Side-chain changes in a minibinder against a phenylalanine--tRNA ligase domain

The target was the B5 domain of the phenylalanine--tRNA ligase beta subunit from Streptococcus pyogenes serotype M3.

Target sequence: TEPVEVSTNLDYVNVRLGTELTFADIQRIFNQLGFGLTGDETRFTVAVPRRRWDISIPADLVEEIARIYGYDKLPT

Starting binder sequence: EEPVSVAEVARLARRYAREGAEAILNYVVRQFRRLLRMARTHDRDEVILALVLYYINFRIIMRRHGIPEEYIRELFRLRDEAKREIKRQ

Here is the predicted structure of the unmutated complex.
């Protein structure tokens, strides 16, 4: 089965998490995960490895970004 | 005995870590059940986003108030089950 590509944008992530992440932060996060990343802050696409079948939609990316960024750093 | 507001759950967690954890999980089950019903009539991906945000918020609350890790693992399992069910639709 081919890897899944999931697309979203930086504003979507920041609005949902209440954060002010930069695109550089997104690059760092997905580099840490070993996931492919293309695009820019207005639209980026993540290539999700087959082992992470649990990541298939933008909401899943938001969850992963939050986890790697650090739940303790999120606004409450 | 539910429902309890998020604020009341946080207060319980601070005071009665074990009993607060059960109250939190019961409230989460009710909210996840509501989201499962909403997925039948609302955009599935938006409902999953709401589920994710509920999970993140309650995990933060539980961690900050010293809830034993076993309850946080249960929260994750509940989130996982609900997410799979919504995606199945």

All structures were predicted, and every binding outcome was computed from their interfaces rather than measured.

1. The binder variant with Asp45 to Tyr and Lys83 to Arg was predicted to bind far worse than the starting design, which remained the baseline. Tyr45 kept the contact with target Ile57 and added Pro58. Lys83 had formed salt bridges with target Asp60 and Glu63, whereas Arg83 left Glu63 and hydrogen-bonded to Ser56 and the Asp54 backbone. Contacts appeared at target Tyr12 and Arg16 and vanished at Leu74 and Thr76, suggesting that the binder had shifted.

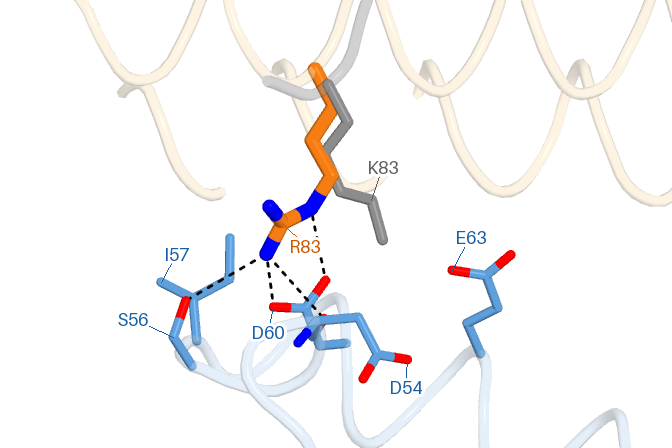
Lys83 to Arg near target Asp54, Ser56, Asp60 and Glu63, with the old side chain gray, the new one orange and target residues blue. Throughout, dashed lines are the polar contacts of just the one model drawn; the text counts only contacts that most of the models share.

2. For Arg59 to His, the takeaway was that predicted binding improved. Both side chains lay against target Tyr71 from the binder's third helix, but with histidine present, binder Tyr55 also met that ring. The compact imidazole may have left more room for an aromatic cluster than the long, charged arginine. His59 entered the baseline.

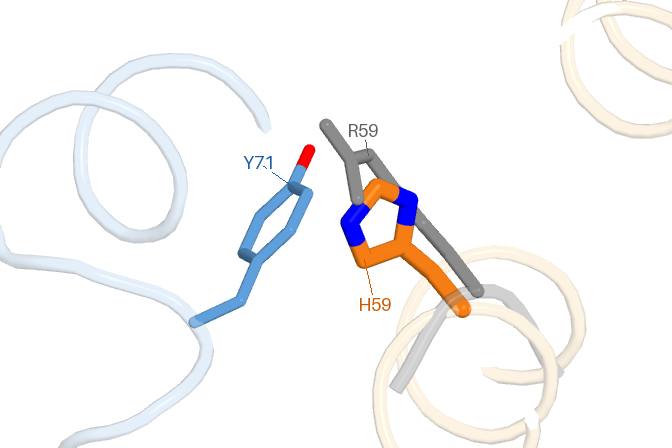
Arg59 to His beside target Tyr71.

3. Here Ala10 to Glu and Glu22 to Asp were examined, and they diminished predicted binding. These positions, in binder helices 1 and 2, had no stable contact with the target before or after. The one new contact, between binder Leu49 and target Tyr12, did not explain the decline. Neither change was kept.

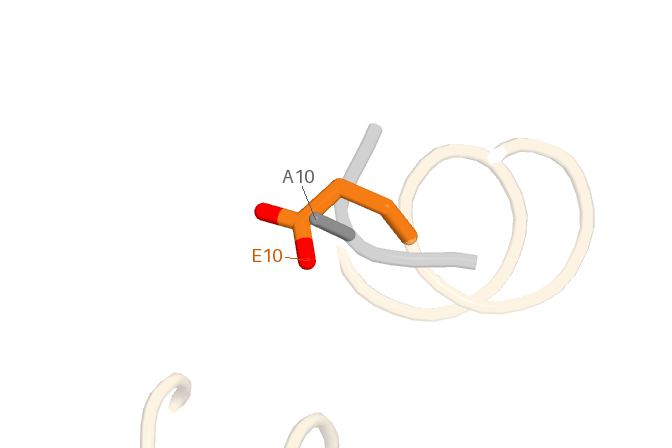
Ala10 to Glu, with no target residue close enough to draw.

4. Following Ile48 to Val and Leu49 to Val, the target was expected to be bound far more weakly than by the baseline. In helix 3, Val48 still met target Ile57 and added Ala59, while Val49 retained Arg16 and Ala59. Binder Asp45 moved from target Ile57 to Tyr12 and Pro58. Valine is shorter than either original residue and suits a helix less well than leucine, so the packing may have loosened. The pair was dropped.

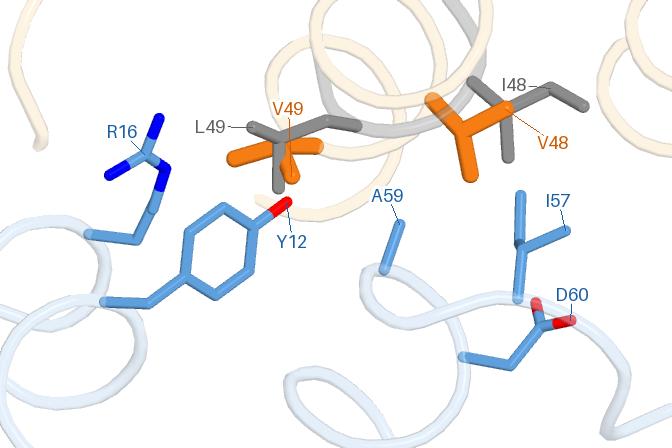
Ile48 to Val and Leu49 to Val among target Tyr12, Arg16, Ile57, Ala59 and Asp60.

5. The variant with Tyr55 to Phe and Ile61 to Val bound about as well as the baseline in the prediction. Lacking the hydroxyl, Phe55 only grazed target Glu63 and Tyr71, where tyrosine had rested on Tyr71. Binder Arg79 gained packing against target Glu63, perhaps compensating. Position 61, also in helix 3, had no lasting target contact with either side chain. The baseline stood.

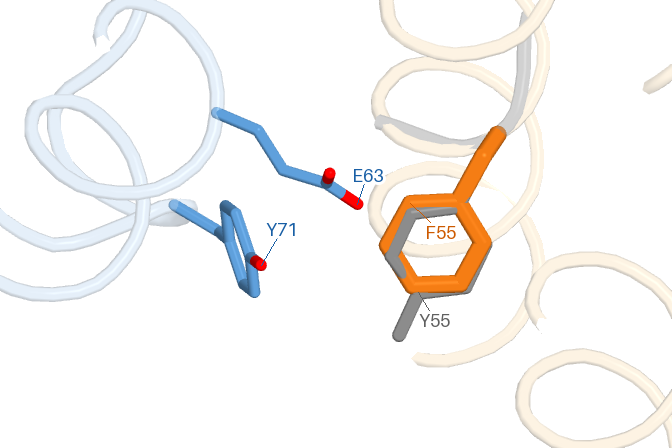
Tyr55 to Phe beside target Glu63 and Tyr71.

6. With Ile48 to Val and Tyr55 to Phe, computed binding held steady, and neither was adopted. Val48 touched target Ala59 as well as Ile57, while Phe55 again eased away from target Tyr71 and binder Arg79 leaned on target Glu63. Both changes preserved a hydrophobic surface, which may explain the tolerance.

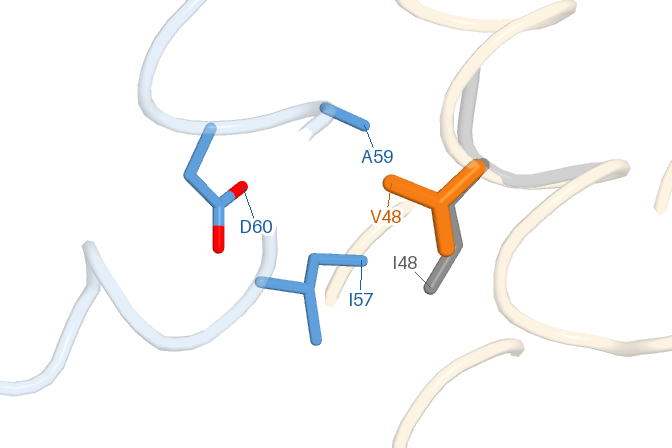
Ile48 to Val near target Ile57, Ala59 and Asp60.

7. This design tested Arg88 to Ala, which left predicted binding unaffected. Neither side chain, at the end of binder helix 4, engaged the target consistently, so this positive charge appeared dispensable. The baseline kept Arg88.

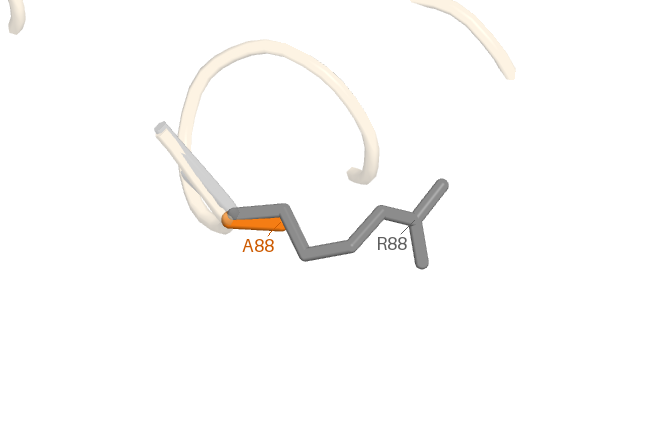
Arg88 to Ala, with no target residue near enough to show.

8. After Leu53 to Tyr and Lys83 to Arg, modelled binding was far worse than the baseline's, and both were discarded. Leu53, in helix 3, had brushed target Arg16 and Leu17, and Lys83 had paired with target Asp60 and Glu63. The variant could not be placed reliably on the target, so its contacts were unknown. Crowding by the larger tyrosine and disturbed charge pairing were both possible causes.

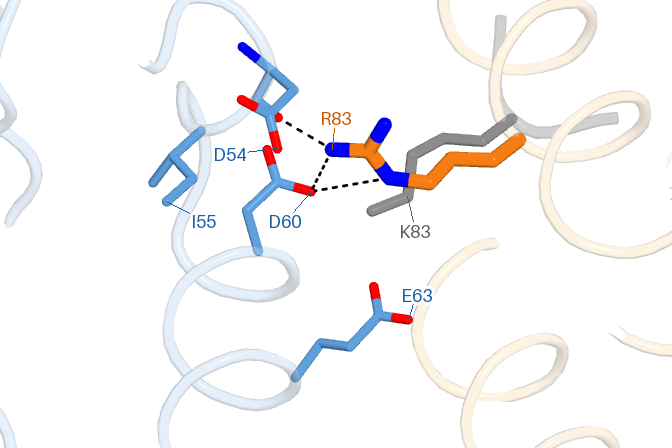
Lys83 to Arg with target Asp54, Ile55, Asp60 and Glu63.

9. The Ile48 to Val variant was predicted to bind about as well as the baseline, which was retained. Valine preserved the contact with target Ile57 and added Ala59, and binder Glu46 formed a salt bridge with target Arg16. Since this change was tolerated alone, the large loss in design 4 pointed to Leu49 to Val, either by itself or through shortening two neighbors at once.

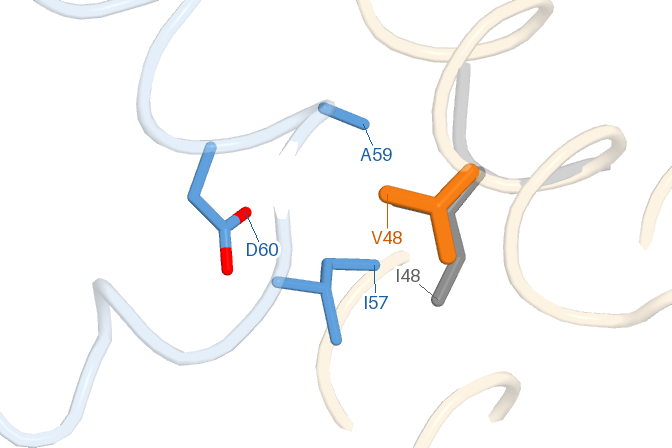
Ile48 to Val alongside target Ile57, Ala59 and Asp60.

10. The takeaway for Lys83 to Arg with Lys87 to Arg was that predicted binding probably deteriorated. In helix 4, Arg83 held target Asp60 but exchanged Glu63 for Ser56. Lys87 had bonded to target Asp60 and the Asp54 backbone, whereas Arg87 merely skimmed Ser56 and Ile57. Binder Tyr55 also left target Tyr71, although new hydrogen bonds reached target Leu74 and Thr76. Two bulky guanidinium groups may have fitted this acidic patch less well than two amines. Neither was carried forward.

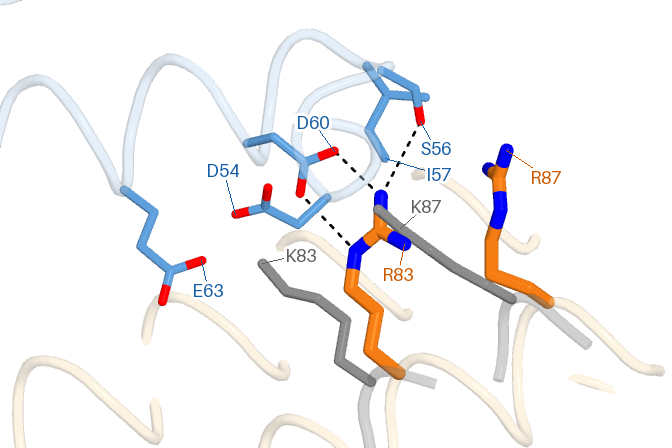
Lys83 to Arg and Lys87 to Arg near target Asp54, Ser56, Ile57, Asp60 and Glu63.

11. Val52 to Gly and Lys87 to Tyr were examined together, and they weakened computed binding. Val52 had rested against target Glu63, which glycine hardly reached. Tyr87 hydrogen-bonded to target Ser56 and Asp60, replacing lysine's Asp60 salt bridge and its bond to the Asp54 backbone. Binder Ile56 and Arg79 picked up target Glu63 and Asp54, respectively, but binder Tyr55 lost target Tyr71. Lost packing, glycine's flexibility within helix 3 or the missing charge could each have contributed. The baseline was unchanged.

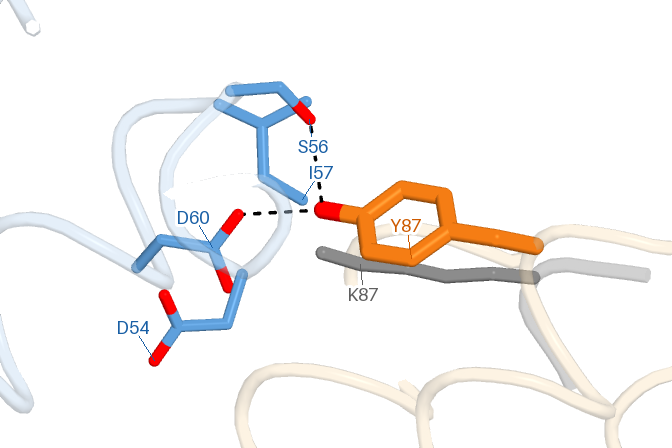
Lys87 to Tyr near target Asp54, Ser56, Ile57 and Asp60.

12. Following Leu12 to Glu and Arg63 to Lys, the target was expected to be bound better than by the baseline. Neither position, in binder helices 1 and 3, made a persistent target contact before or after. The contacts therefore offered no explanation, and neither change could be credited alone. Both joined the baseline.

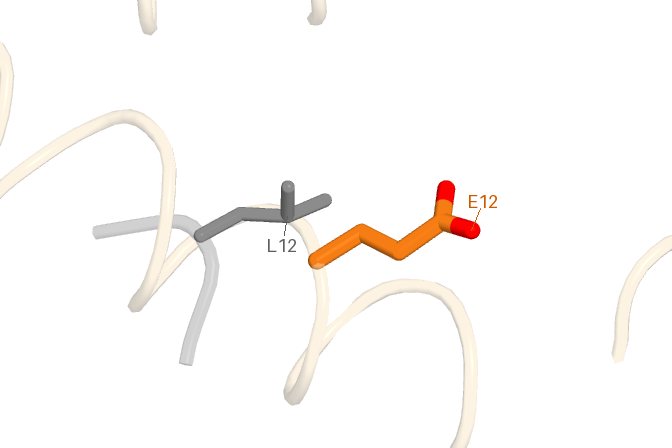
Leu12 to Glu, with no target residue within drawing distance.

13. The variant with His59 to Tyr and Lys87 to Arg was predicted to bind slightly better, and it became the baseline. Tyr59 stayed against target Tyr71, while binder Tyr55 gained hydrogen bonds to target Glu63 and Tyr71 and packed against Glu63. Arg87 kept target Asp60 and the Asp54 backbone but released Ser56. Salt bridges from binder Arg79 to target Glu63 and from binder Lys83 to target Asp60 disappeared. The richer tyrosine network may have narrowly outweighed these losses.

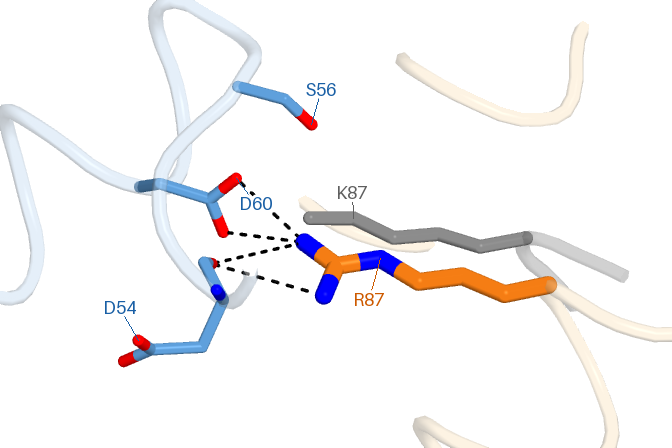
Lys87 to Arg beside target Asp54, Ser56 and Asp60.

14. For Tyr55 to Phe with Arg87 to Lys, modelled binding held level, so the baseline stood. Phe55 still lay on target Tyr71 but lost the hydroxyl's hydrogen bonds and the packing against target Glu63. Lys87 regained target Ser56, and the salt bridges lost in design 13 returned. The two polar networks seemed to be of similar worth.

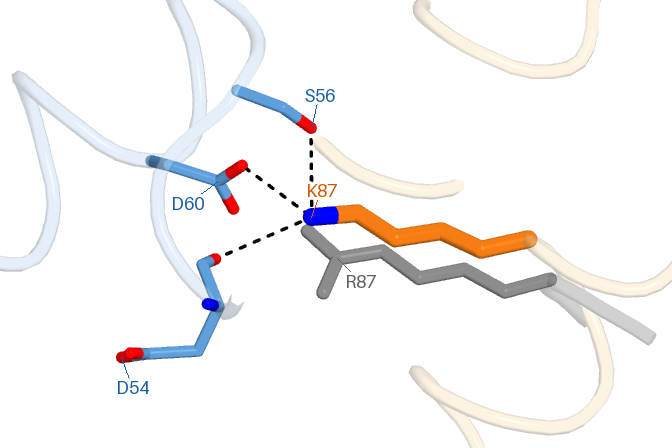
Arg87 to Lys beside target Asp54, Ser56 and Asp60.

15. Arg88 to Ala was examined on the updated baseline, and predicted binding was essentially unaffected. Position 88 again had no steady partner in either form. Binder Arg79 recovered its salt bridge to target Glu63 and binder Arg87 bonded to target Ser56, a reminder that extra polar contacts need not improve a prediction. The change was not kept.

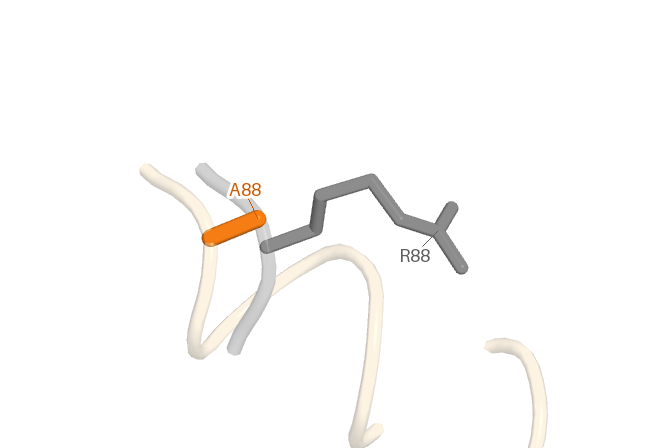
Arg88 to Ala, with no target residue close enough to appear.

16. With Ile48 to Arg and Gln89 to Arg, the target was expected to be bound less well than by the baseline. Arg48 maintained the contact with target Ile57 and formed a salt bridge to Asp60, while binder Arg87 lost its own bridge to that residue. The new charge may simply have competed for an acid already paired. Arg89, at the binder's tip, brushed target Trp53, where glutamine had made no stable contact. Both were dropped.

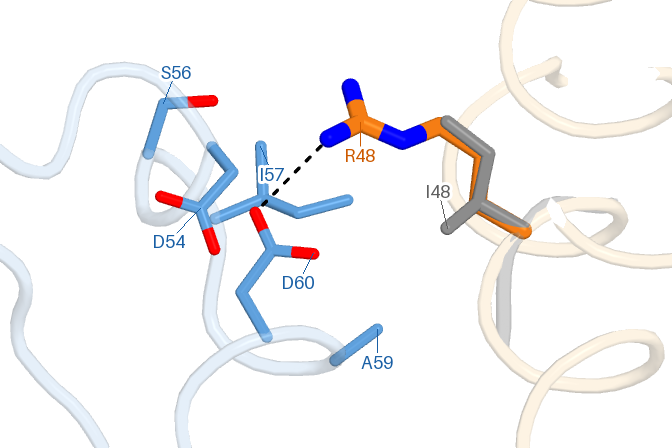
Ile48 to Arg among target Asp54, Ser56, Ile57, Ala59 and Asp60.

17. The variant with Arg79 to Asn and Arg84 to Thr was predicted to bind worse and was set aside. In helix 4, position 79 only grazed target Glu63 and position 84 lacked a steady contact, both before and after. Binder Tyr55 lost its hydrogen bonds to target Glu63 and Tyr71 and its packing on Glu63, though design 14 had tolerated similar losses. Removing two positive charges may also have weakened attraction to the acidic target surface.

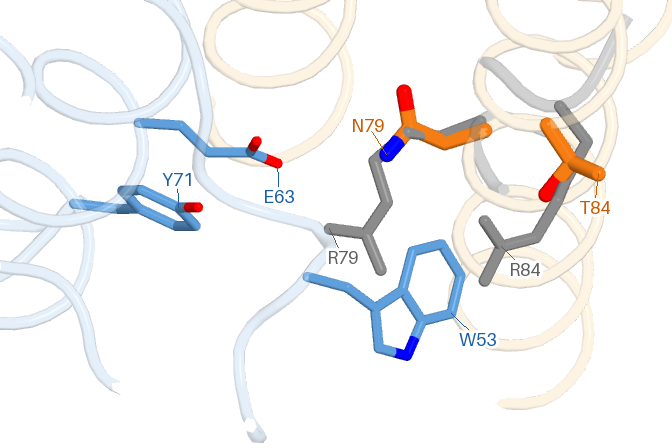
Arg79 to Asn and Arg84 to Thr with target Trp53, Glu63 and Tyr71.

The best overall was design 13, which differed from the start by Leu12 to Glu, Arg59 to Tyr (by way of His), Arg63 to Lys and Lys87 to Arg. It was predicted to bind far better than the starting design, with a confidently modelled interface.

Final binder sequence: EEPVSVAEVAREARRYAREGAEAILNYVVRQFRRLLRMARTHDRDEVILALVLYYINFYIIMKRHGIPEEYIRELFRLRDEAKREIRRQ

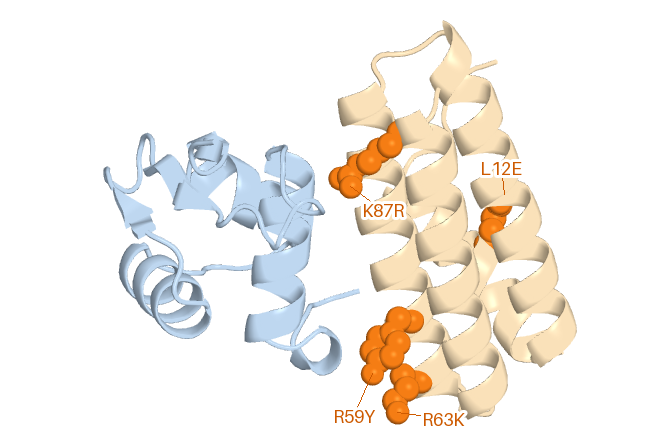
The final complex, with the target pale blue, the binder pale orange and side chains that differ from the start as orange spheres.

The predictions favored a largely hydrophobic face on binder helix 3. Asp45 and Ile48 covered target Ile57, Leu49 met target Arg16 and Ala59, Val52 met target Glu63, and Leu53 met target Arg16. Binder Tyr55, Ile56, Tyr59 and Ile60 gathered around target Tyr71, with Ile60 also reaching target Leu74 and Thr76, and binder Arg64 hydrogen-bonding to the latter. Position 59 did better with a ring than with arginine, while position 48 tolerated Val and position 55 tolerated Phe.

On binder helix 4, the predictions favored positive charge: Lys83 for target Glu63, and Lys or Arg at 87 for target Asp60 and the Asp54 backbone. They also favored the binder pair Glu12 and Lys63, for reasons the contacts did not show. They disfavored shortening binder residues 48 and 49 together, and every design with Arg83 fared worse or probably worse. Other binder changes to treat warily, each seen only in a pair, were Tyr at 45, 53 or 87, Gly at 52, Arg at 48 with Arg at 89, Glu10 with Asp22, and the joint removal of Arg79 and Arg84.